Mutating a nanobody against steroid delta-isomerase

The target is steroid delta-isomerase from Sphingomonas: MPNPEKMIAAVHAYIAAFDAGDPDAVAALYAENATCEDPIGTPQHHGREAIRAFYTESMKTGAKLKLEGPIRVAGDYAVFPFSVNLHYEGSDKRIDVIDTFKFDDNDHVIEMKAYWGQINMHGF

The starting nanobody (VHH), numbered sequentially along its chain, is: QVQLVESGGGLVQAGGSLTLSCVASGRTSSIYAMGWFRQAPGKEREFVAAIFWGGGFTNYADSVKGRFTISRDDAKNTVYLQMNSLKPEETAVYYCAARKNYLFSKREEGYDYWGQGTQVTVSS

Backbone model:
Amino acid sequence: MPNPEKMIAAVHAYIAAFDAGDPDAVAALYAENATCEDPIGTPQHHGREAIRAFYTESMKTGAKLKLEGPIRVAGDYAVFPFSVNLHYEGSDKRIDVIDTFKFDDNDHVIEMKAYWGQINMHGF
Amino acid sequence: QVQLVESGGGLVQAGGSLTLSCVASGRTSSIYAMGWFRQAPGKEREFVAAIFWGGGFTNYADSVKGRFTISRDDAKNTVYLQMNSLKPEETAVYYCAARKNYLFSKREEGYDYWGQGTQVTVSS
């Protein structure tokens, strides 16, 4: 069973990794065989190396994440609302997102899904 | 790298229709969005339409909304632009573009790969 306090810490570490622009720090939160679906409905990234490559590309925007409400923990899931904030093409942009992190018994993220769509994108 | 090859351009009378195709080859697993830009003689390249990989999210320039439809065939790594009710001022070279970042962009500098272009001529 994943530890709730470690699950909450992983959410904060995820946000801090974006603040630092550190895709290796994000990848380290994931299990070796994890999946990342971002946004929901797009092809999943399978395995830590593909996930690292995804975050390497996404962090090129200089995006910062801001936690927008309490982290919910239920069973082996952490679910949290946050905003993606960036300055791009001369103006501020924002995406409102909810992530779900499912953890394995070693407190690593085994499945990540990000919920956002075009209606959640502001300033684009 | 990724190579993009457009086809389907040609001469059409005003009010007519054309379908453009763009086939992506190479390391296509890293592409999150594909789109179309156009450049009329003496003008800067302008955004026409984009489609987000796998999720079906689309974005259109205001001038083409309701007349143009962008779509994709994931199995063929192909993006289509259906152009209906064409106007003479839409005469241009149309370029396919692809983006490695998961965010949409309406600006040409946001795209990583480009095709050679296909000429569309709309006669009055």
């Amino acid at each position: 069973m994943p530890n709730p306090e470690k699950m909450i810490a992983a959410v904060h570490a995820y946000i801090a990794a974006f603040d630092a622009g550190d895709p290796d720090a994000v990848a380290a939160l994931y299990a070796e065989n994890a999946t990342c679906e971002d946004p929901i409905g797009t092809p999943q990234h399978h395995g830590r190396e593909a996930i690292r490559a995804f975050y390497t590309e996404s962090m090129k925007t200089g995006a910062k994440l801001k936690l927008e409400g309490p982290i919910r923990v239920a069973g082996d899931y952490a679910v949290f609302p946050f905003s993606v904030n960036l300055h791009y093409e001369g103006s501020d942009k924002r995406i409102d997102v909810i992530d779900t992190f499912k953890f394995d018994d070693n407190d690593h993220v085994i499945e990540m899904k990000a919920y956002w769509g075009q209606i959640n994108m502001h300033g684009f | 790298q990724v190579q993009l090859v457009e086809s389907g351009g040609g001469l059409v009378q005003a009010g007519g229709s054309l379908t453009l195709s763009c086939v992506a080859s190479g390391r296509t697993s890293s592409i999150y969005a594909m789109g179309w830009f156009r450049q009329a003689p003496g003008k800067e390249r302008e955004f026409v339409a984009a489609i987000f990989w796998g999720g079906g999210f689309t974005n259109y320039a205001d001038s083409v909304k309701g007349r143009f439809t962008i779509s994709r065939d994931d199995a063929k790594n192909t993006v289509y632009l259906q152009m209906n009710s064409l106007k003479p001022e839409e005469t241009a070279v149309y370029y396919c573009a692809a983006r490695k970042n998961y965010l949409f962009s309406k600006r040409e500098e946001g795209y990583d790969y480009w095709g050679q272009g296909t000429q569309v001529t709309v006669s009055s």

All structures and binding effects described here come from computational prediction, and none has been measured.

The first variant carries Phe104Arg in the nanobody's CDR3 loop, where the original phenylalanine only grazes the target's Met121 and Phe124. In the presence of Phe104Arg, predicted binding appears essentially unaffected, so the starting design remains the baseline. The arginine rests against Phe124 and hydrogen-bonds to target Gln118, while the nanobody's Asn101 loses its bond to the backbone of target Glu57. Such gains and losses may roughly cancel.

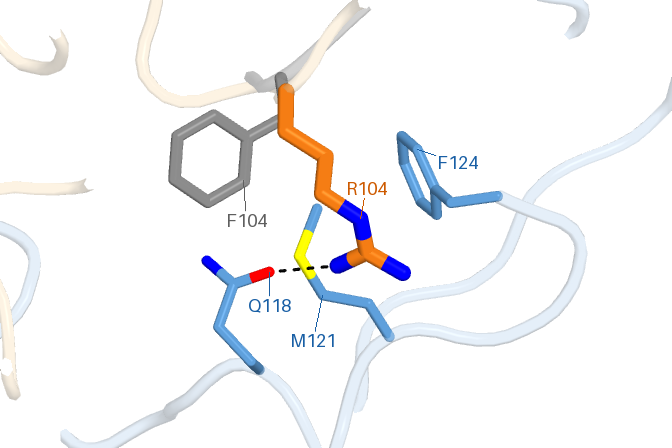
Phe104Arg is shown with the old side chain in gray, the new one in orange, and target residues Gln118, Met121 and Phe124 in blue. In every panel, a dashed line is a polar contact in that particular model; the text counts only contacts that most of the models share.

Ser105Phe replaces a CDR3 serine that hydrogen-bonds to Glu89, in a loop of the target. The predicted effect on binding is negative, and the serine stays. The variant cannot be placed reliably on the target, so its contacts are unknown. Phenylalanine has no hydroxyl to offer the glutamate, and its bulky nonpolar ring is probably a poor neighbor for a charged group.

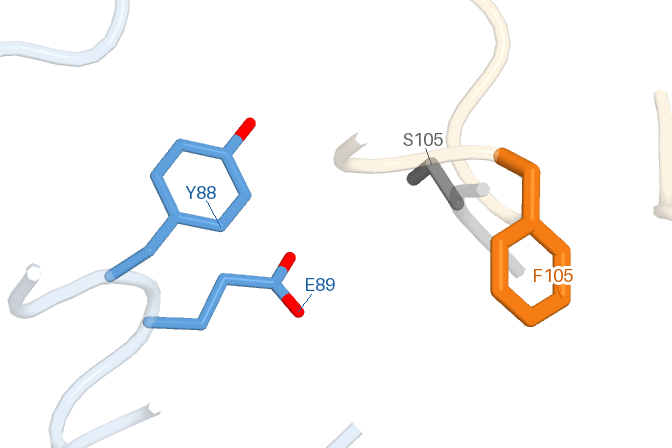
Ser105Phe is shown beside target residues Tyr88 and Glu89.

Leu103Val shortens a CDR3 side chain that lies against the target's Thr61 and Phe124. The prediction is a better binder, and this variant becomes the baseline. Valine keeps both contacts and adds the target's strand residues Leu86 and Tyr88, while the nanobody's Tyr102 gains a hydrogen bond to target Ser58. A compact branched side chain may let the loop settle more closely into this largely hydrophobic patch.

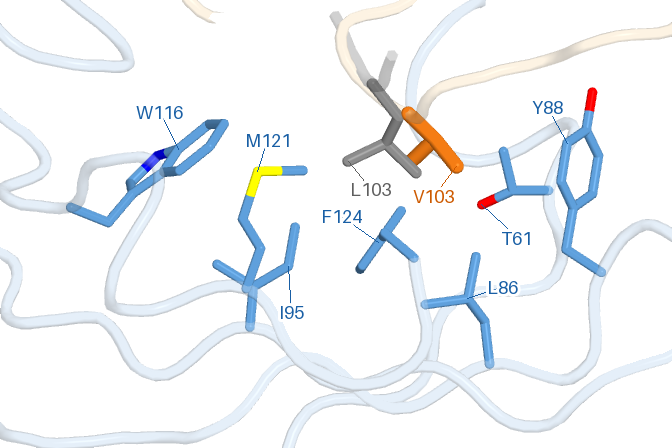
Leu103Val is shown among target residues including Thr61, Leu86, Tyr88 and Phe124.

The next variant combines Val103Ile with Ser105Tyr. The valine touches target Thr61, Leu86, Tyr88 and Phe124, and the serine bonds to target Glu89. With both mutations present, predicted binding appears greatly diminished, and neither is kept. No dependable bound structure emerges. An aromatic ring at 105 has already fared poorly, which casts suspicion on the tyrosine, but isoleucine's extra carbon could also crowd its site. This variant cannot separate the two.

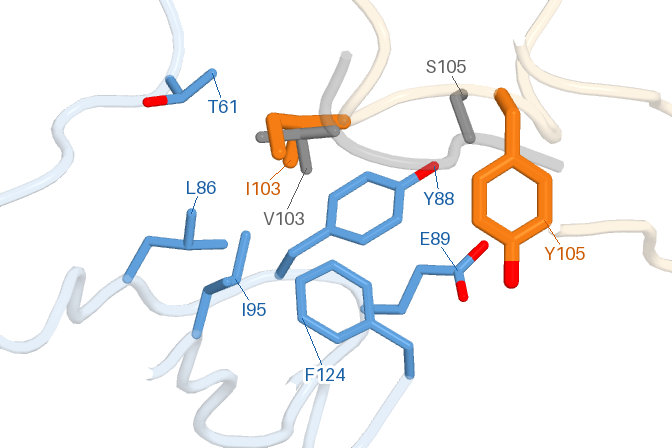
Val103Ile and Ser105Tyr are shown with target residues including Thr61, Tyr88, Glu89 and Phe124.

Lys100Arg and Ser105Lys also come together in CDR3. Lys100 lies against Glu57, on a target helix, and forms a salt bridge with it, while Ser105 has its bond to target Glu89. The pair's computed effect on binding is strongly negative, and the baseline stands. The modelled arrangement is too uncertain to reveal contacts, and neither mutation can be singled out. Both new residues could in principle pair with a glutamate, so complementary charge seems insufficient without suitable length and geometry.

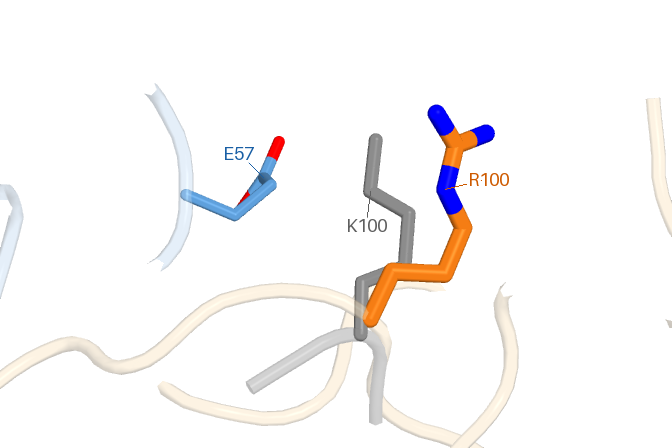
Lys100Arg is shown near target Glu57, with the variant laid onto the baseline's pose.

Arg99Tyr exchanges a CDR3 arginine that hydrogen-bonds to the target's Tyr88 for an aromatic residue. The result is predicted to be a much worse binder, and Arg99 is retained. There is no trustworthy placement of this variant to inspect. Tyrosine can form hydrogen bonds too, but its rigid ring may be unable to put a donor where the flexible arginine does.

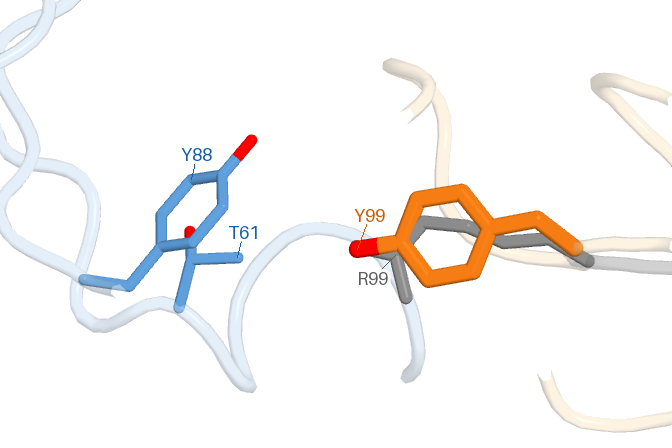
Arg99Tyr is shown with target residues Thr61 and Tyr88.

Arg99Met replaces the same partner of target Tyr88 with a flexible, uncharged chain. In its presence, modelled binding appears diminished, and the arginine again stays. Methionine finds no lasting contact, and hydrogen bonds from the nanobody's Tyr102 to target Ser58 and from its Lys106 backbone to target Glu89 disappear. Nanobody Lys100 also ends up near the like-charged target Lys60. Together, the two replacements suggest that arginine's charged, hydrogen-bonding tip helps hold CDR3 in position.

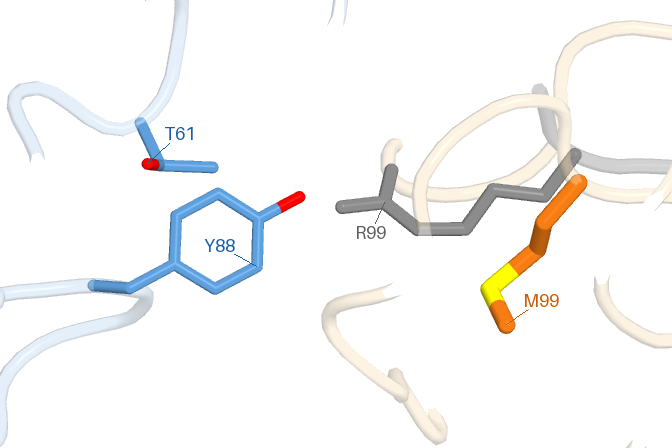
Arg99Met is shown with target residues Thr61 and Tyr88.

Tyr102His alters a CDR3 residue that touches the target's Phe54, Ile95 and Trp116, and both touches and hydrogen-bonds to Ser58. The predicted effect on binding is about neutral, so the baseline does not change. Histidine keeps Phe54 and Trp116 but trades the other partners for target Asp38 and Pro39, and nanobody Val103 loses touch with target Leu86. The two aromatic partners may be what matters most at this position.

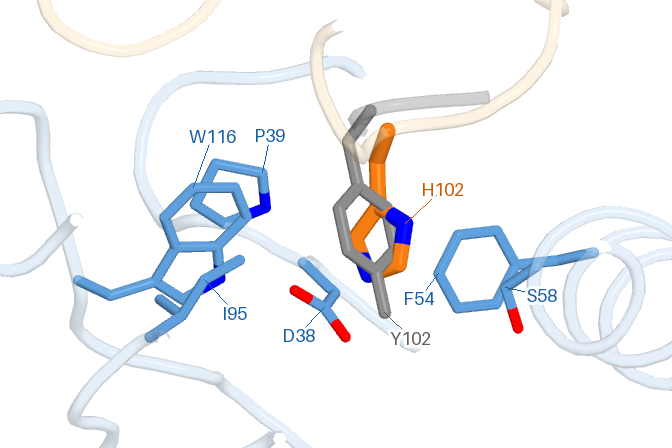
Tyr102His is shown among target residues Asp38, Pro39, Phe54, Ser58, Ile95 and Trp116.

Gly55Val adds a side chain in CDR2, where the glycine has no consistent contact with the target. A better binder is predicted, and Gly55Val joins Leu103Val in the baseline. The valine sits against Gly41 and Thr42 in a target loop. The nanobody also gains contacts from Tyr32 to target Thr42 and from Phe57 to target Trp116, plus a backbone hydrogen bond between its Thr58 and target Gln118. Valine probably fills unused space, and it may also steady CDR2 by being less flexible than glycine.

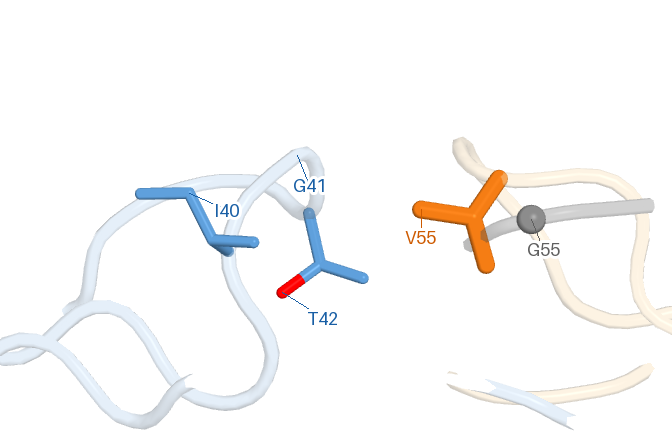
Gly55Val is shown beside target residues Ile40, Gly41 and Thr42.

Phe57Tyr adds a hydroxyl to a CDR2 ring that lies across the target's Trp116, Gly117 and Gln118. With this mutation, predicted binding appears diminished, and phenylalanine is kept. The tyrosine holds on to Gln118 alone, nanobody Val55 loses its target contacts, and the Thr58 backbone bond goes as well. The likely explanation is that a snug site has no room for the hydroxyl, so the surrounding part of CDR2 is displaced.

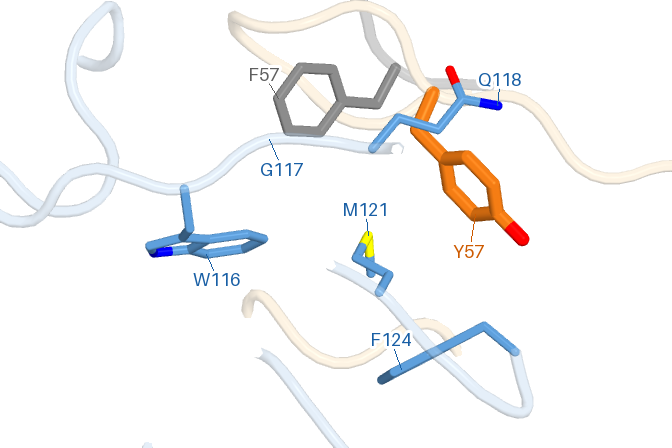
Phe57Tyr is shown with target residues including Trp116, Gly117 and Gln118.

Trp53Ile in CDR2 is paired with Tyr102Gln in CDR3. The tryptophan only brushes target Thr42, whereas the tyrosine contacts target Phe54, Ser58, Ile95 and Trp116. Their joint effect on predicted binding is positive, and both enter the baseline. Ile53 remains at the fringe of Thr42, Gln102 keeps only Phe54 and Trp116, and nanobody Phe52 loses contact with target Pro39. These contacts do not explain the gain, and neither mutation can be credited alone.

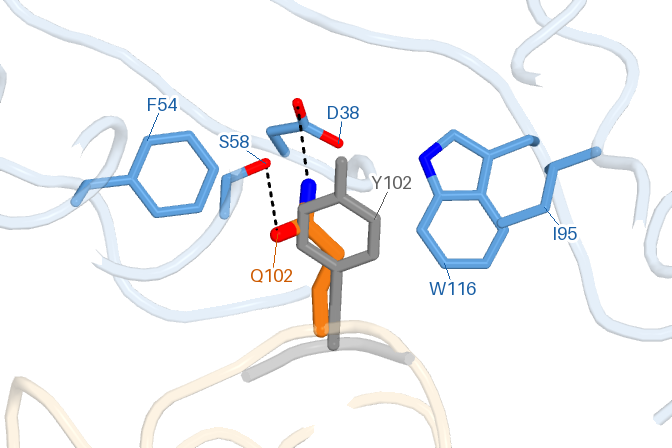
Tyr102Gln is shown among target residues Asp38, Phe54, Ser58, Ile95 and Trp116.

Another variant combines Asn59Met with Phe104Leu. Asn59, in CDR2, has no stable partner on the target, and Phe104 now rests on target Met121. The prediction is a far worse binder, so both mutations are dropped. Met59 reaches target Phe124, while Leu104 only skims target Tyr88, Met121 and Phe124. Looser packing at 104 could be responsible, although this pair by itself cannot establish that.

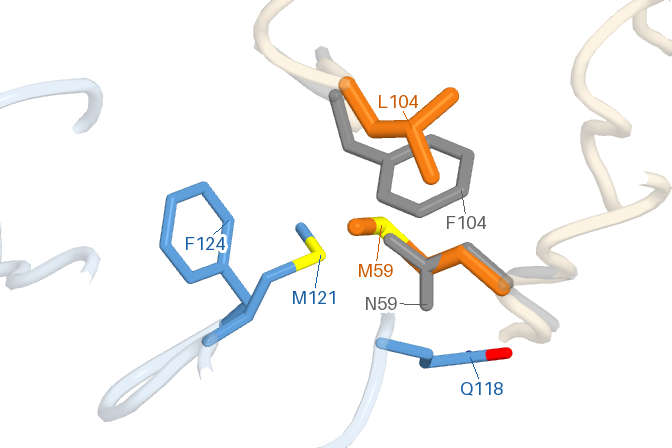
Phe104Leu and Asn59Met are shown with target residues Gln118, Met121 and Phe124.

Phe104Ser swaps the ring that rests on target Met121 for a small polar side chain. In the presence of Phe104Ser, computed binding appears diminished, and the baseline holds. Serine touches target Phe124 instead, nanobody Arg99 loses its hydrogen bond to target Tyr88, and nanobody Lys100 approaches target Lys60. Removing the ring may therefore disturb other parts of CDR3.

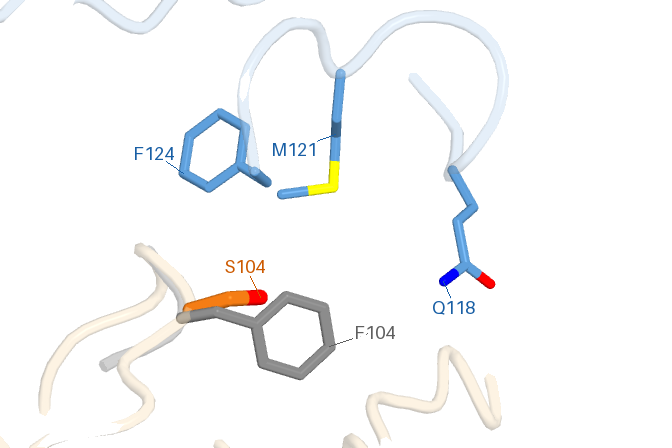
Phe104Ser is shown with target residues Gln118, Met121 and Phe124.

Lys106Arg changes a CDR3 residue that hydrogen-bonds to target Glu89 through its backbone. The expected effect on binding is roughly neutral, and lysine stays. Arginine makes the same backbone bond, with no contact changes elsewhere. A main-chain interaction plausibly tolerates the exchange of one long, positive side chain for another.

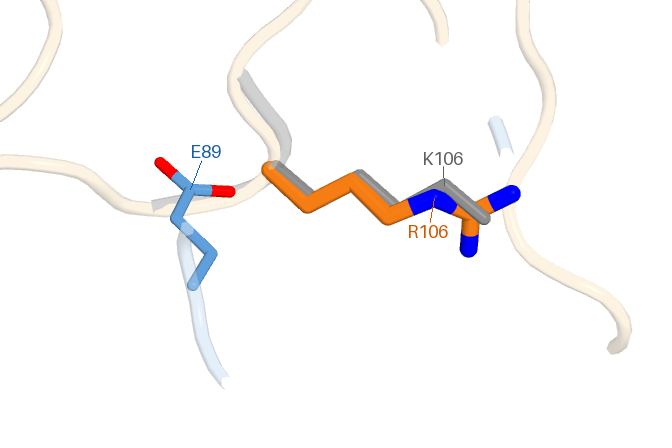
Lys106Arg is shown beside target residue Glu89.

Phe104Leu now appears alone, putting an aliphatic side chain in place of the ring against target Met121. It is predicted to give a much worse binder and is not adopted. Leucine still touches Met121 and no other contacts change, so the contacts leave the loss unexplained. This mutation could by itself account for the earlier result with Asn59Met, and hydrophobicity alone seems insufficient here.

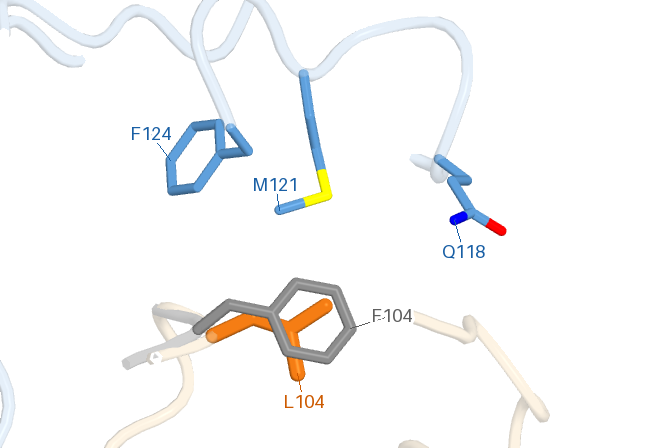
Phe104Leu is shown with target residues Gln118, Met121 and Phe124.

Phe104Asn replaces the same ring next to target Met121 with a short amide. With asparagine present, predicted binding appears sharply diminished, and Phe104 remains. Asn104 touches both Met121 and Phe124 of the target, but nanobody Phe52 parts from target Trp116, and nanobody Arg99 loses its bond to target Tyr88. Position 104 may need a large side chain ending in a flat group to support the loop. That would also fit the tolerance of arginine, although it was seen only in the starting design.

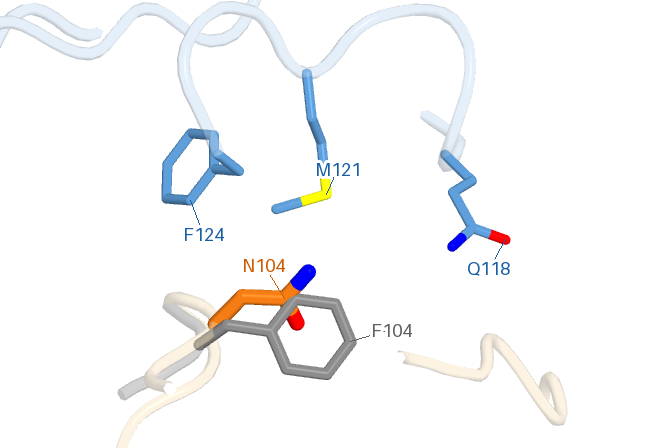
Phe104Asn is shown with target residues Gln118, Met121 and Phe124.

The best design overall carries Trp53Ile, Gly55Val, Tyr102Gln and Leu103Val. It is predicted to bind far better than the starting nanobody, with moderate confidence in its modelled interface.

Its sequence is: QVQLVESGGGLVQAGGSLTLSCVASGRTSSIYAMGWFRQAPGKEREFVAAIFIGVGFTNYADSVKGRFTISRDDAKNTVYLQMNSLKPEETAVYYCAARKNQVFSKREEGYDYWGQGTQVTVSS

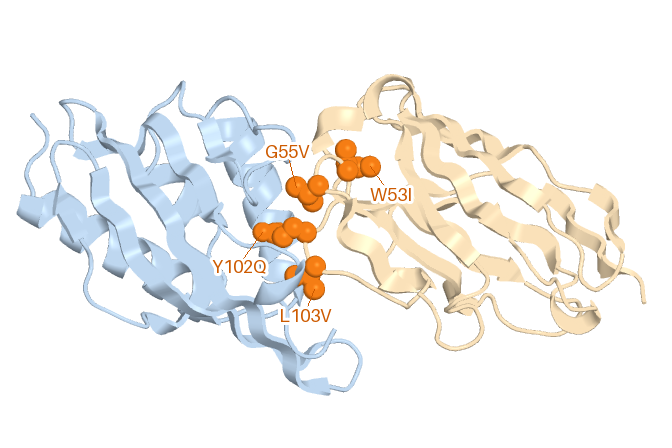
The whole final complex is shown with the target in pale blue, the nanobody in pale orange, and the side chains that differ from the start as orange spheres.

Against this target, the predictions favor a CDR3 that combines close nonpolar packing with well-placed polar contacts. Compact valine is preferred to leucine at 103, against target Thr61, Tyr88 and Phe124, and phenylalanine suits 104, against target Met121. Position 102 is more permissive, since tyrosine, histidine and glutamine all reach target Phe54 and Trp116. The polar links worth preserving run from nanobody Arg99 to target Tyr88, from Lys100 and Asn101 to target Glu57, and from Ser105, Arg107 and the backbone of residue 106 to target Glu89.

In CDR2, the predictions favor valine at 55 against target Gly41 and Thr42, and phenylalanine at 57 across target Trp116 to Gln118, next to the backbone bond made by Thr58. Isoleucine at 53 is supported only in combination with glutamine at 102. In CDR1, Tyr32 was never varied, but it hydrogen-bonds to target His45 and the backbone of target Asp38.

The predictions argue against tyrosine or methionine at 99, an added hydroxyl at 57, leucine, serine or asparagine at 104, and bulky residues at 105, where only phenylalanine was tried alone. They favor side chains that fit their own site while leaving the contacts of the surrounding loop in place.